# Redesigning a minibinder against glutamyl-tRNA amidotransferase

The target is glutamyl-tRNA amidotransferase from Pseudomonadota.

Target sequence: MRNKFMDDMKDAMRGGDKEKVATLRLIMAALKERDIAARSEGVEDGVGDDEVIAILAKMIKQREESAKVYDEGGRPEMAQAERKEIEIIRDYLPSQLDDDEVAQAINLAIKDAEANCLKDMGKVMALLKERHAGQLDFGKASAAIRARLQETA

Starting binder sequence: GPETPESLLSQFEELEANPDDEEAVRKMKKLYEEFPALIKSGKGDLDSRIEFHKFRYAVERFIVAYELQ

Predicted structure:
């Protein structure tokens, strides 16, 4: 996964895609900072692909929050700049589930965990994360699962 | 007192003027890591929220330039 960012940055440079180059540089800098922190915690080989996916998802979330605030403040150019970066970052995540696929994934995870109360929340979330890492908003999914399990209690 | 958008921008401008100041760079990296909490703490005032997001954007570009020269 890491070698792809450097290779893609070189390709973007050759194609003159300045926004993609800048975004890929941001990704690589974030990974470098995380690798340094991981070494002080005893992880010598740098962070793995699951952590890379988590970093990308965090970058997207931050940019979604910025774009929303810029829209509320009447700054559409700034909002669009954030959204262009989101599009570039999202290409490195697995394919996103649409709303129907998320609903089906939640239903299946609840069924497979035999979940019927809030105590089962951890089991349901663990299955979703195992099956769909980086493919859906786990904060939204958590809220949906919690609401459903509270209704069946 | 808590950091304000103006205070953060002033600190950032000093860092840009003196890019070899290792202490200032360390300080900006720390603020960048804490930035999500700063955004949540300022969620009431739209103008302040805009300035915090502009600060995040600027600091990210600076860190990239420093780290990946």
């Amino acid at each position: 996964m890491r070698n792809k960012f450097m290779d893609d940055m070189k390709d973007a440079m050759r194609g003159g895609d300045k926004e993609k180059v800048a975004t890929l540089r941001l990704i690589m800098a974030a990974l470098k900072e995380r690798d340094i922190a991981a070494r002080s915690e005893g992880v010598e080989d740098g962070v793995g692909d699951d952590e890379v996916i988590a970093i990308l998802a965090k970058m997207i979330k931050q940019r979604e929050e910025s774009a929303k605030v810029y829209d509320e403040g009447g700054r559409p150019e700034m909002a669009q700049a954030e959204r262009k970066e989101i599009e570039i970052i999202r290409d490195y995540l697995p394919s996103q589930l649409d709303d129907d696929e998320v609903a089906q994934a939640i239903n299946l995870a609840i069924k497979d965990a035999e979940a019927n109360c809030l105590k089962d929340m951890g089991k349901v979330m663990a299955l979703l994360k195992e099956r769909h890492a980086g493919q859906l908003d786990f904060g939204k999914a958590s809220a949906a699962i919690r609401a459903r399990l509270q209704e069946t209690a | 007192g808590p950091e304000t958008p103006e205070s953060l921008l002033s600190q950032f401008e000093e860092l840009e003027a003196n890019p070899d100041d290792e202490e200032a760079v360390r300080k900006m990296k720390k603020l960048y890591e804490e930035f999500p909490a700063l955004i949540k703490s300022g969620k009431g005032d739209l103008d302040s929220r805009i300035e915090f997001h502009k600060f995040r954007y600027a600091v990210e570009r600076f860190i990239v330039a420093y780290e990946l020269q």

All structures and binding outcomes here are computed predictions, not measurements.

## Trial 1: V64A/E67L

On the binder's third helix, V64 rests against target R25, L26 and A29, while E67 forms a salt bridge with target K32 but lies near the like-charged target E33. The binder bearing V64A/E67L is predicted to engage the target more tightly than the starting design does, and becomes the parent sequence.

A64 only grazes the valine's partners. L67 packs against target A29 and keeps a backbone hydrogen bond to K32. Exchanging an acid for a nonpolar contact may relieve repulsion, though either change could be responsible.

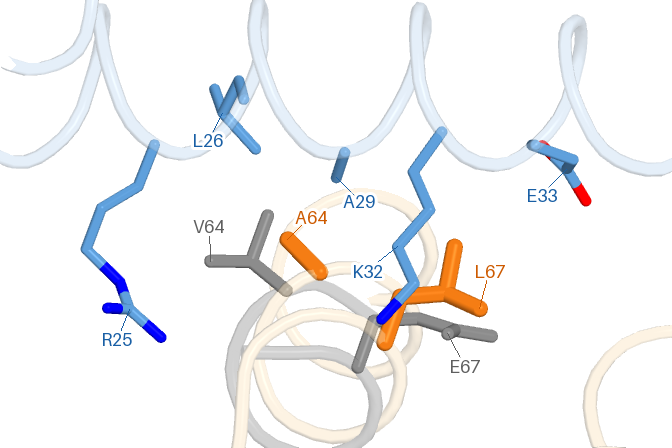
V64A and E67L beside target R25, L26, A29, K32 and E33, with old side chains in gray, new ones in orange and target residues in blue. In every panel, a dashed line is a polar contact in that particular model; the discussion ignores those that don't recur across predictions.

## Trial 2: E60W/L68E

Also on the third helix, E60 pairs with target R63, and L68 lies against target R25, M28 and A29. In the model, E60W/L68E renders the binder far less potent at binding the target.

No reliable bound structure emerges. Losing a salt bridge and putting charge on a largely nonpolar patch are both plausible costs.

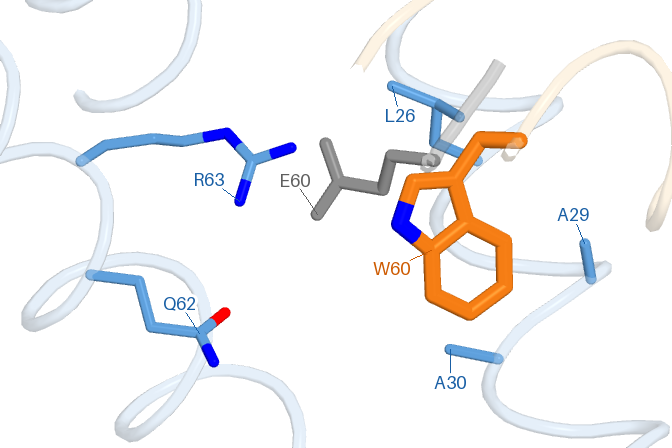
E60W with target L26, A29, A30, Q62 and R63.

## Trial 3: L46F/R61F/A64V

Early in the third helix, L46 touches target E72 and G73. Further along, R61 contacts target L26 and pairs with E85, close to the positive R63, while A64 brushes target R25, L26 and A29. Introduce L46F/R61F/A64V and what you get is a steep decline in predicted binding.

The binder cannot be placed with confidence. All three changes add hydrophobic bulk or character, and one removes a salt bridge, but their effects cannot be separated.

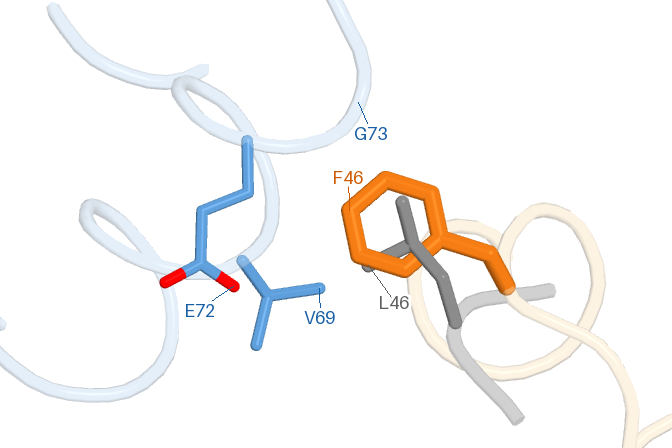
L46F with target V69, E72 and G73.

## Trial 4: I50Y/E60I/L68E

Binder I50 sits against target Y70, E60 pairs with target R63, and L68 covers target R25, M28 and A29. Versus the parent sequence, the I50Y/E60I/L68E variant is predicted to be much the weaker binder.

Its placement is also uncertain. As in trial 2, both the acid at 60 and the leucine at 68 are gone, so the result says little about tyrosine at 50.

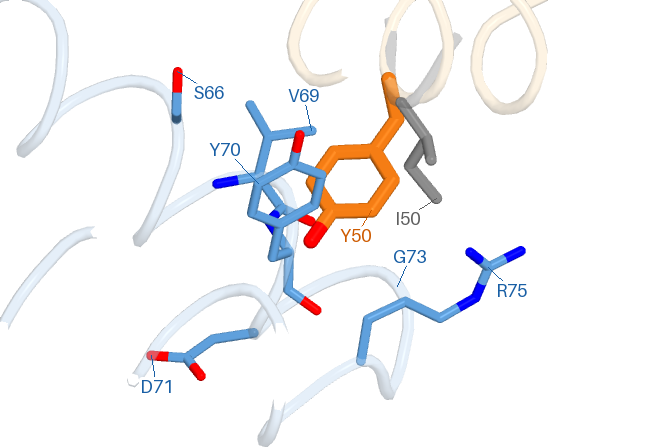
I50Y, with the variant laid onto the parent's pose, near target S66, V69, Y70, G73 and R75.

## Trial 5: K54F/R61Y

Midway along the third helix, K54 lies against target Y70 and M78, near the positive R75. Binder R61 touches target L26 and pairs with E85. The thing to know about K54F/R61Y is that it weakens the modelled interaction.

F54 keeps a backbone hydrogen bond to target Y70 but loses the packing with Y70 and M78. Y61 touches target A22 and L26 and hydrogen-bonds to E85. A rigid ring may fit poorly at 54, or the lost salt bridge may matter.

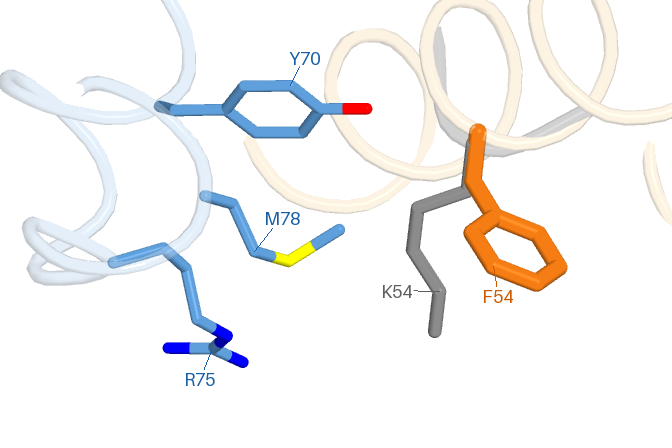
K54F with target Y70, R75 and M78.

## Trial 6: I63V/A65H

Late in the third helix, I63 skims target E33 and A65 skims target R25. The binder with I63V/A65H is expected to bind about as avidly as the parent sequence, which stays in place.

V63 and H65 make equally marginal contacts, probably explaining why so little changes.

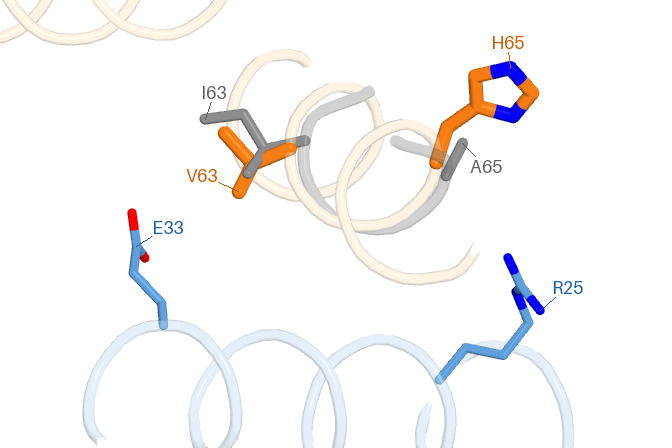
I63V and A65H with target R25 and E33.

## Trial 7: K29R/E60K

K29, on the binder's second helix, forms a salt bridge with target E33, and binder E60 forms one with target R63. The binder bearing K29R/E60K is predicted to engage the target less tightly than the parent sequence does.

R29 preserves its bridge, whereas K60 loses its partner and merely brushes target L26 and Q62. Reversing the charge near an arginine is the likelier cost.

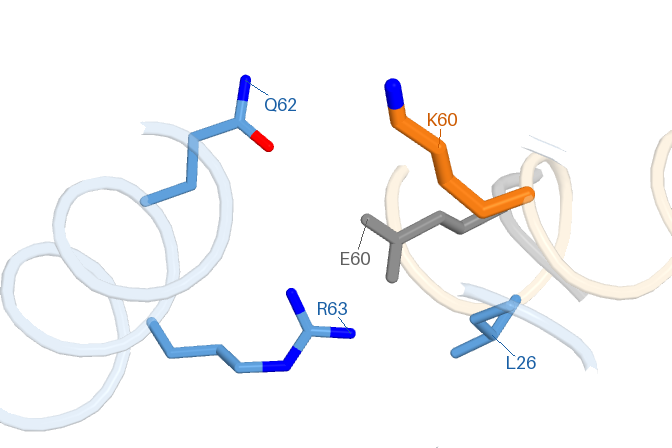
E60K with target L26, Q62 and R63.

## Trial 8: R49I/R61K

Binder R49, early in the third helix, pairs with target E72. Binder R61 pairs with target E85 and touches L26. R49I/R61K renders the binder less potent in the prediction.

I49 packs against target V69, and K61 hardly reaches target L26. Both salt bridges disappear, and the new nonpolar contact apparently does not compensate.

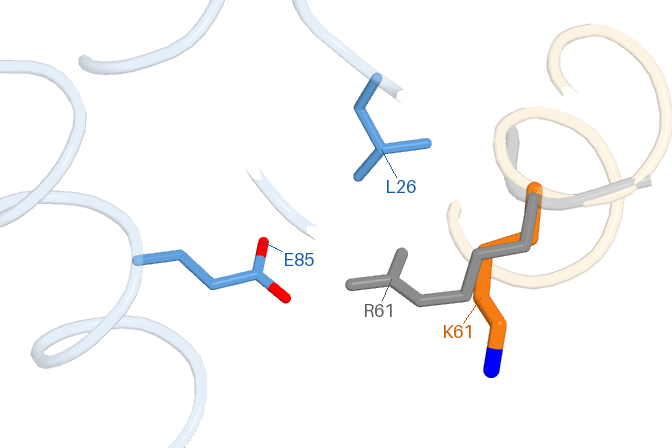
R61K with target L26 and E85.

## Trial 9: R56S/E60W

In the middle of the third helix, R56 hydrogen-bonds to target S66 and pairs with E82, despite lying near R63. Binder E60 pairs with that same R63. Introduce R56S/E60W and predicted binding falls sharply.

No dependable complex results. Serine probably lacks arginine's reach, and tryptophan cannot replace the acid's charge. Every variant so far that alters E60 has fared worse, though each carries other changes.

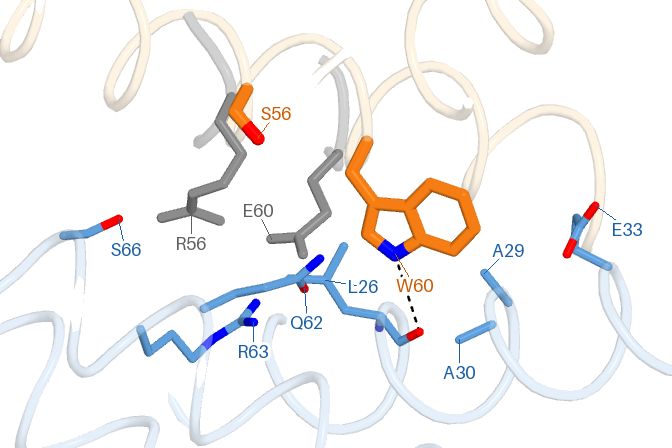
R56S and E60W with target L26, A29, Q62, R63 and S66.

## Trial 10: P36E/K54M/A65D

P36, on the binder's second helix, has no lasting target contact. Binder K54 packs against target Y70 and M78 near R75, and A65 skims target R25. Versus the parent sequence, the P36E/K54M/A65D variant is probably the stronger binder by prediction, and it becomes the new parent.

M54 keeps the lysine's packing without placing positive charge near target R75. D65 gains a salt bridge with target R25, and E36 grazes target Q62. Elsewhere, binder Y32 gains a hydrogen bond to Q62, while R49 loses its bridge to target E72. Better charge matching is a reasonable explanation, though no single change can be credited.

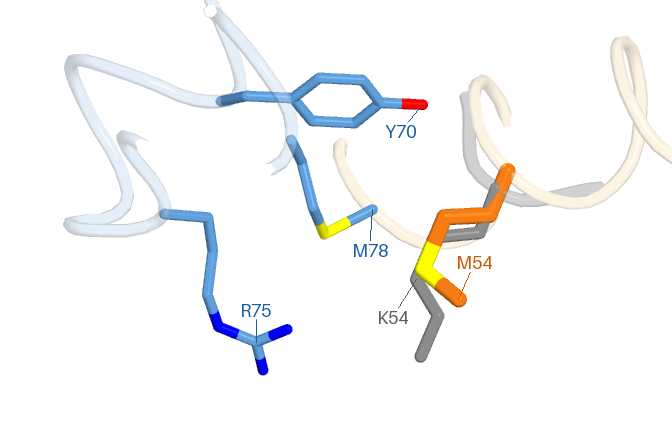
K54M with target Y70, R75 and M78.

## Trial 11: L46F/H53R/Y57N

Along the third helix, L46 touches target E72 and G73, and H53 nestles among target E65, S66, V69 and Y70, hydrogen-bonding to S66. Binder Y57 contacts target L26 and hydrogen-bonds to E85. The thing to know about L46F/H53R/Y57N is that it greatly weakens the computed interaction.

F46 keeps the leucine's partners, R53 keeps all but target E65, and N57 bonds to target E82 instead. Histidine's compact ring may fit its site better, but the contacts hardly explain so large a drop.

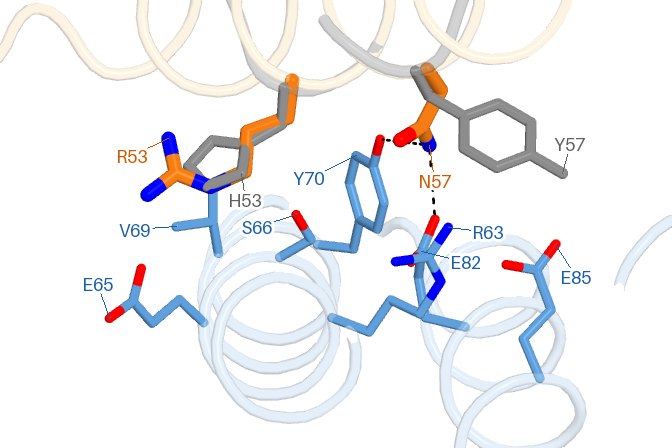
H53R and Y57N with target E65, S66, V69, Y70, E82 and E85.

## Trial 12: A64I/L67Y

Binder A64 now rests on target L26, and L67 on target A29 and E33. The binder with A64I/L67Y is expected to bind less avidly than the parent sequence.

I64 adds target R25. Y67 spreads across target A29, K32, E33 and I36 and hydrogen-bonds to E33. Meanwhile, binder I50, R56 and Y57 each lose a contact, suggesting that bulk at this end disturbs the fit further along the helix.

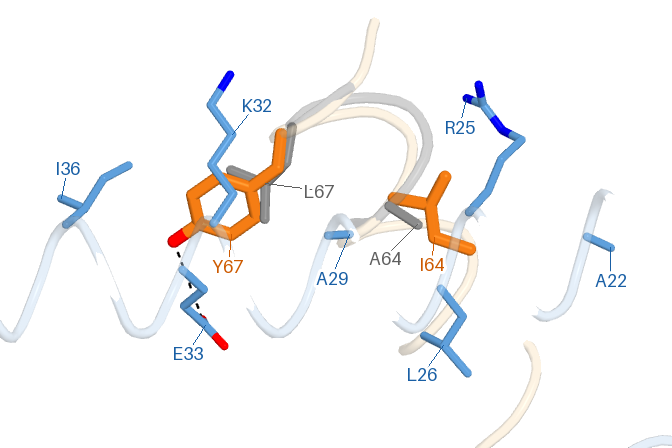
A64I and L67Y with target R25, L26, A29, K32, E33 and I36.

## Trial 13: R56D/A64V

Binder R56 lies along target Q62, hydrogen-bonding to its backbone and to S66, while A64 touches target L26. The binder bearing R56D/A64V is predicted to engage the target far less tightly than the parent sequence does.

D56 only just reaches target S66 and makes neither bond. V64 contacts target R25, L26 and A29. Losing the long hydrogen-bond donor is the likelier cause, although valine may contribute.

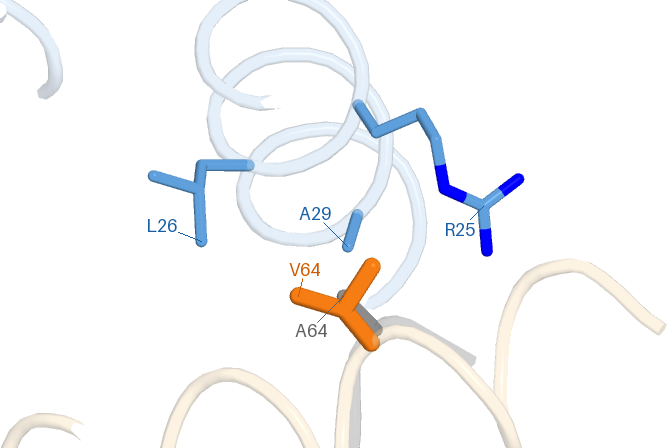
A64V with target R25, L26 and A29.

## Trial 14: H53N/L68Y

Binder H53 contacts target E65, S66, V69 and Y70, and L68, near the binder's C-terminus, lies on target R25 and A29. In the model, H53N/L68Y renders the binder much less potent.

N53 retains the hydrogen bond to target S66 but loses E65 and V69. Y68 shifts onto target M28, A29 and K32, with hydrogen bonds to R25 and M28 that involve backbone atoms. Asparagine may underfill its site, and tyrosine may be too large for its own.

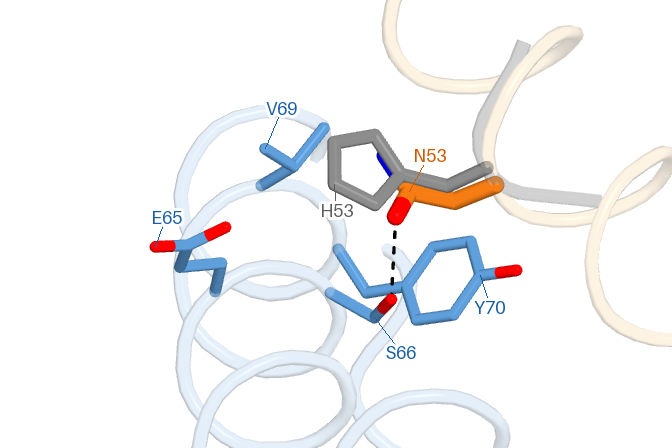
H53N with target E65, S66, V69 and Y70.

## Trial 15: M54W/L67F

Binder M54 packs against target Y70 and M78, and L67 against target A29 and E33. Introduce M54W/L67F and what you get is a decline in predicted binding.

W54 keeps only the backbone hydrogen bond to target Y70, just as phenylalanine did. F67 leaves target A29 and lies on K32, E33 and I36. Both positions seem better suited to aliphatic chains than to rings.

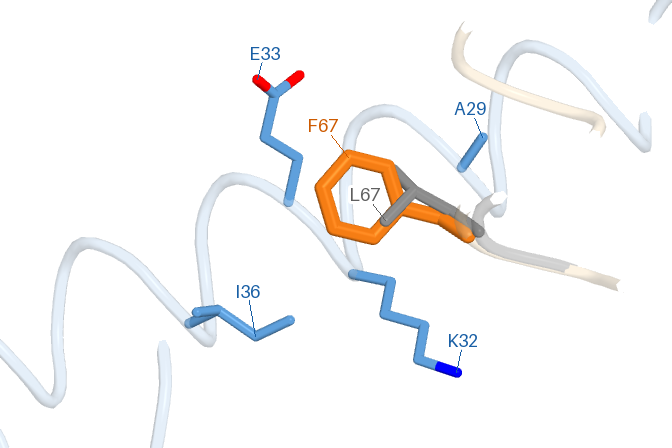
L67F with target A29, K32, E33 and I36.

## Trial 16: K29S/R56D

Binder K29 pairs with target E33, and R56 hydrogen-bonds to target Q62 and S66. Versus the parent sequence, the K29S/R56D variant is predicted to be the weaker binder by a wide margin.

Neither new residue holds a steady target contact. Both are probably too short, and neither offers the original positive charge.

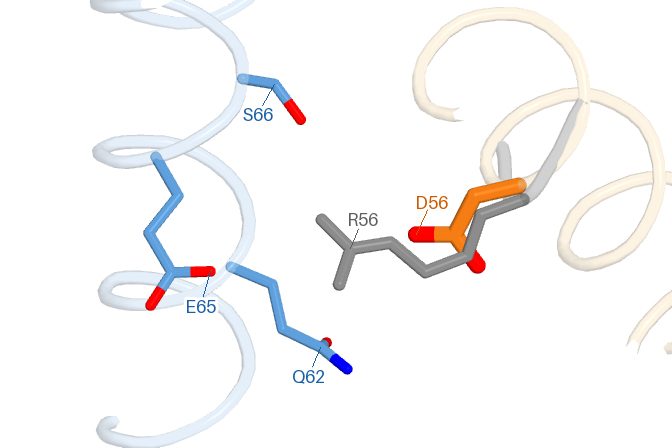
R56D with target Q62, E65 and S66.

## Trial 17: M54V/A64K

Binder M54 spans target Y70 and M78, while A64 sits on target L26. The thing to know about M54V/A64K is that it severely weakens the modelled interaction.

V54 touches only target Y70 and loses the backbone hydrogen bond. K64 reaches target L26, A29 and A30 and pairs with E33, but binder E60 and L67 lose their packing on L26 and A29. Valine may be too short, while lysine may crowd its neighbours.

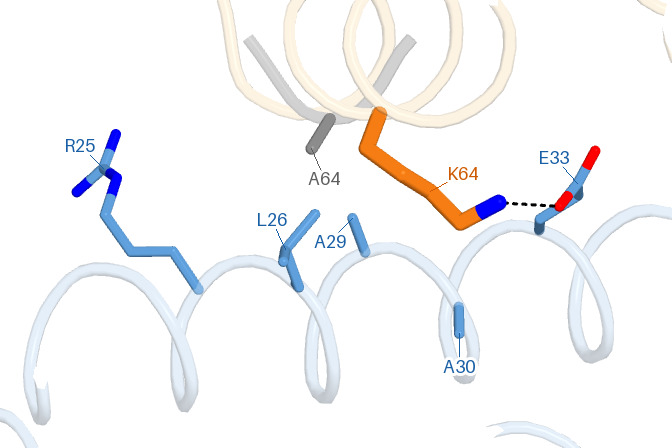
A64K with target R25, L26, A29, A30 and E33.

## Trial 18: V25F/Y57A

V25, on the binder's second helix, makes no persistent target contact. Y57, on the third, packs against target L26 and E85 and hydrogen-bonds to E85. The binder with V25F/Y57A is expected to bind more avidly than the parent sequence, and is carried forward.

Neither F25 nor A57 contacts the target consistently, so direct contacts do not explain the gain. Tyrosine at 57 appears dispensable, which suggests that its loss alone did not cause the drop in trial 11.

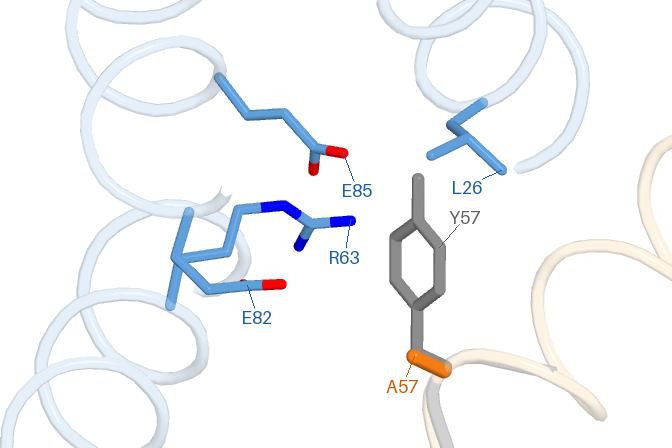
Y57A with target L26, R63, E82 and E85.

## The final design

The best design overall carries V25F/P36E/K54M/Y57A/V64A/A65D/E67L. It is predicted to bind far better than the starting design, with a confidently modelled interface.

Final binder sequence: GPETPESLLSQFEELEANPDDEEAFRKMKKLYEEFEALIKSGKGDLDSRIEFHMFRAAVERFIADYLLQ

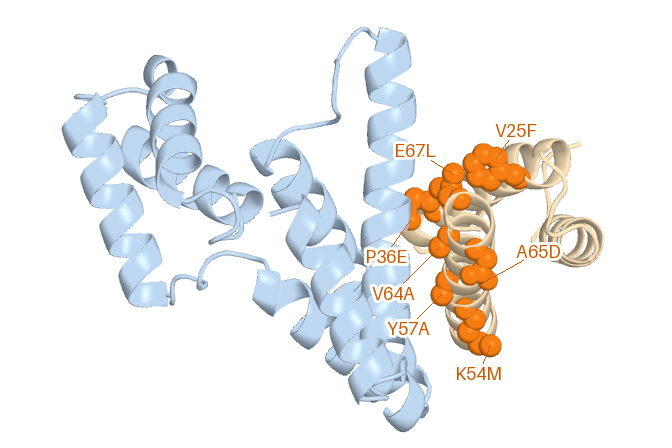
The final complex, with the target in pale blue, the binder in pale orange and side chains that differ from the start as orange spheres.

## What this target wants from a binder

The predictions favor a long binder helix linking two target patches. At one, binder L46, R49, I50, H53 and M54 cover the surface around target V69, Y70, G73 and M78. Histidine at 53 combines packing with a hydrogen bond to target S66, and position 54 suits a flexible, uncharged chain. At the other patch, around target R25, L26, M28 and A29, the model prefers a small residue at 64 and leucines at 67 and 68.

The favored polar residues are a long donor, R56, for target Q62 and S66, and acids at 60 and 65 for target R63 and R25. The second helix contributes K29 for target E33 and Y32 for target Q62.

The predictions argue against aromatic rings at 46, 54, 67 and 68, bulk at 64, short side chains at 56, and removing the acid at 60 or adding one at 68. Because every trial combines changes, these preferences are inferences. Extra contacts alone are a poor guide, since several variants gain them and are still predicted to bind worse.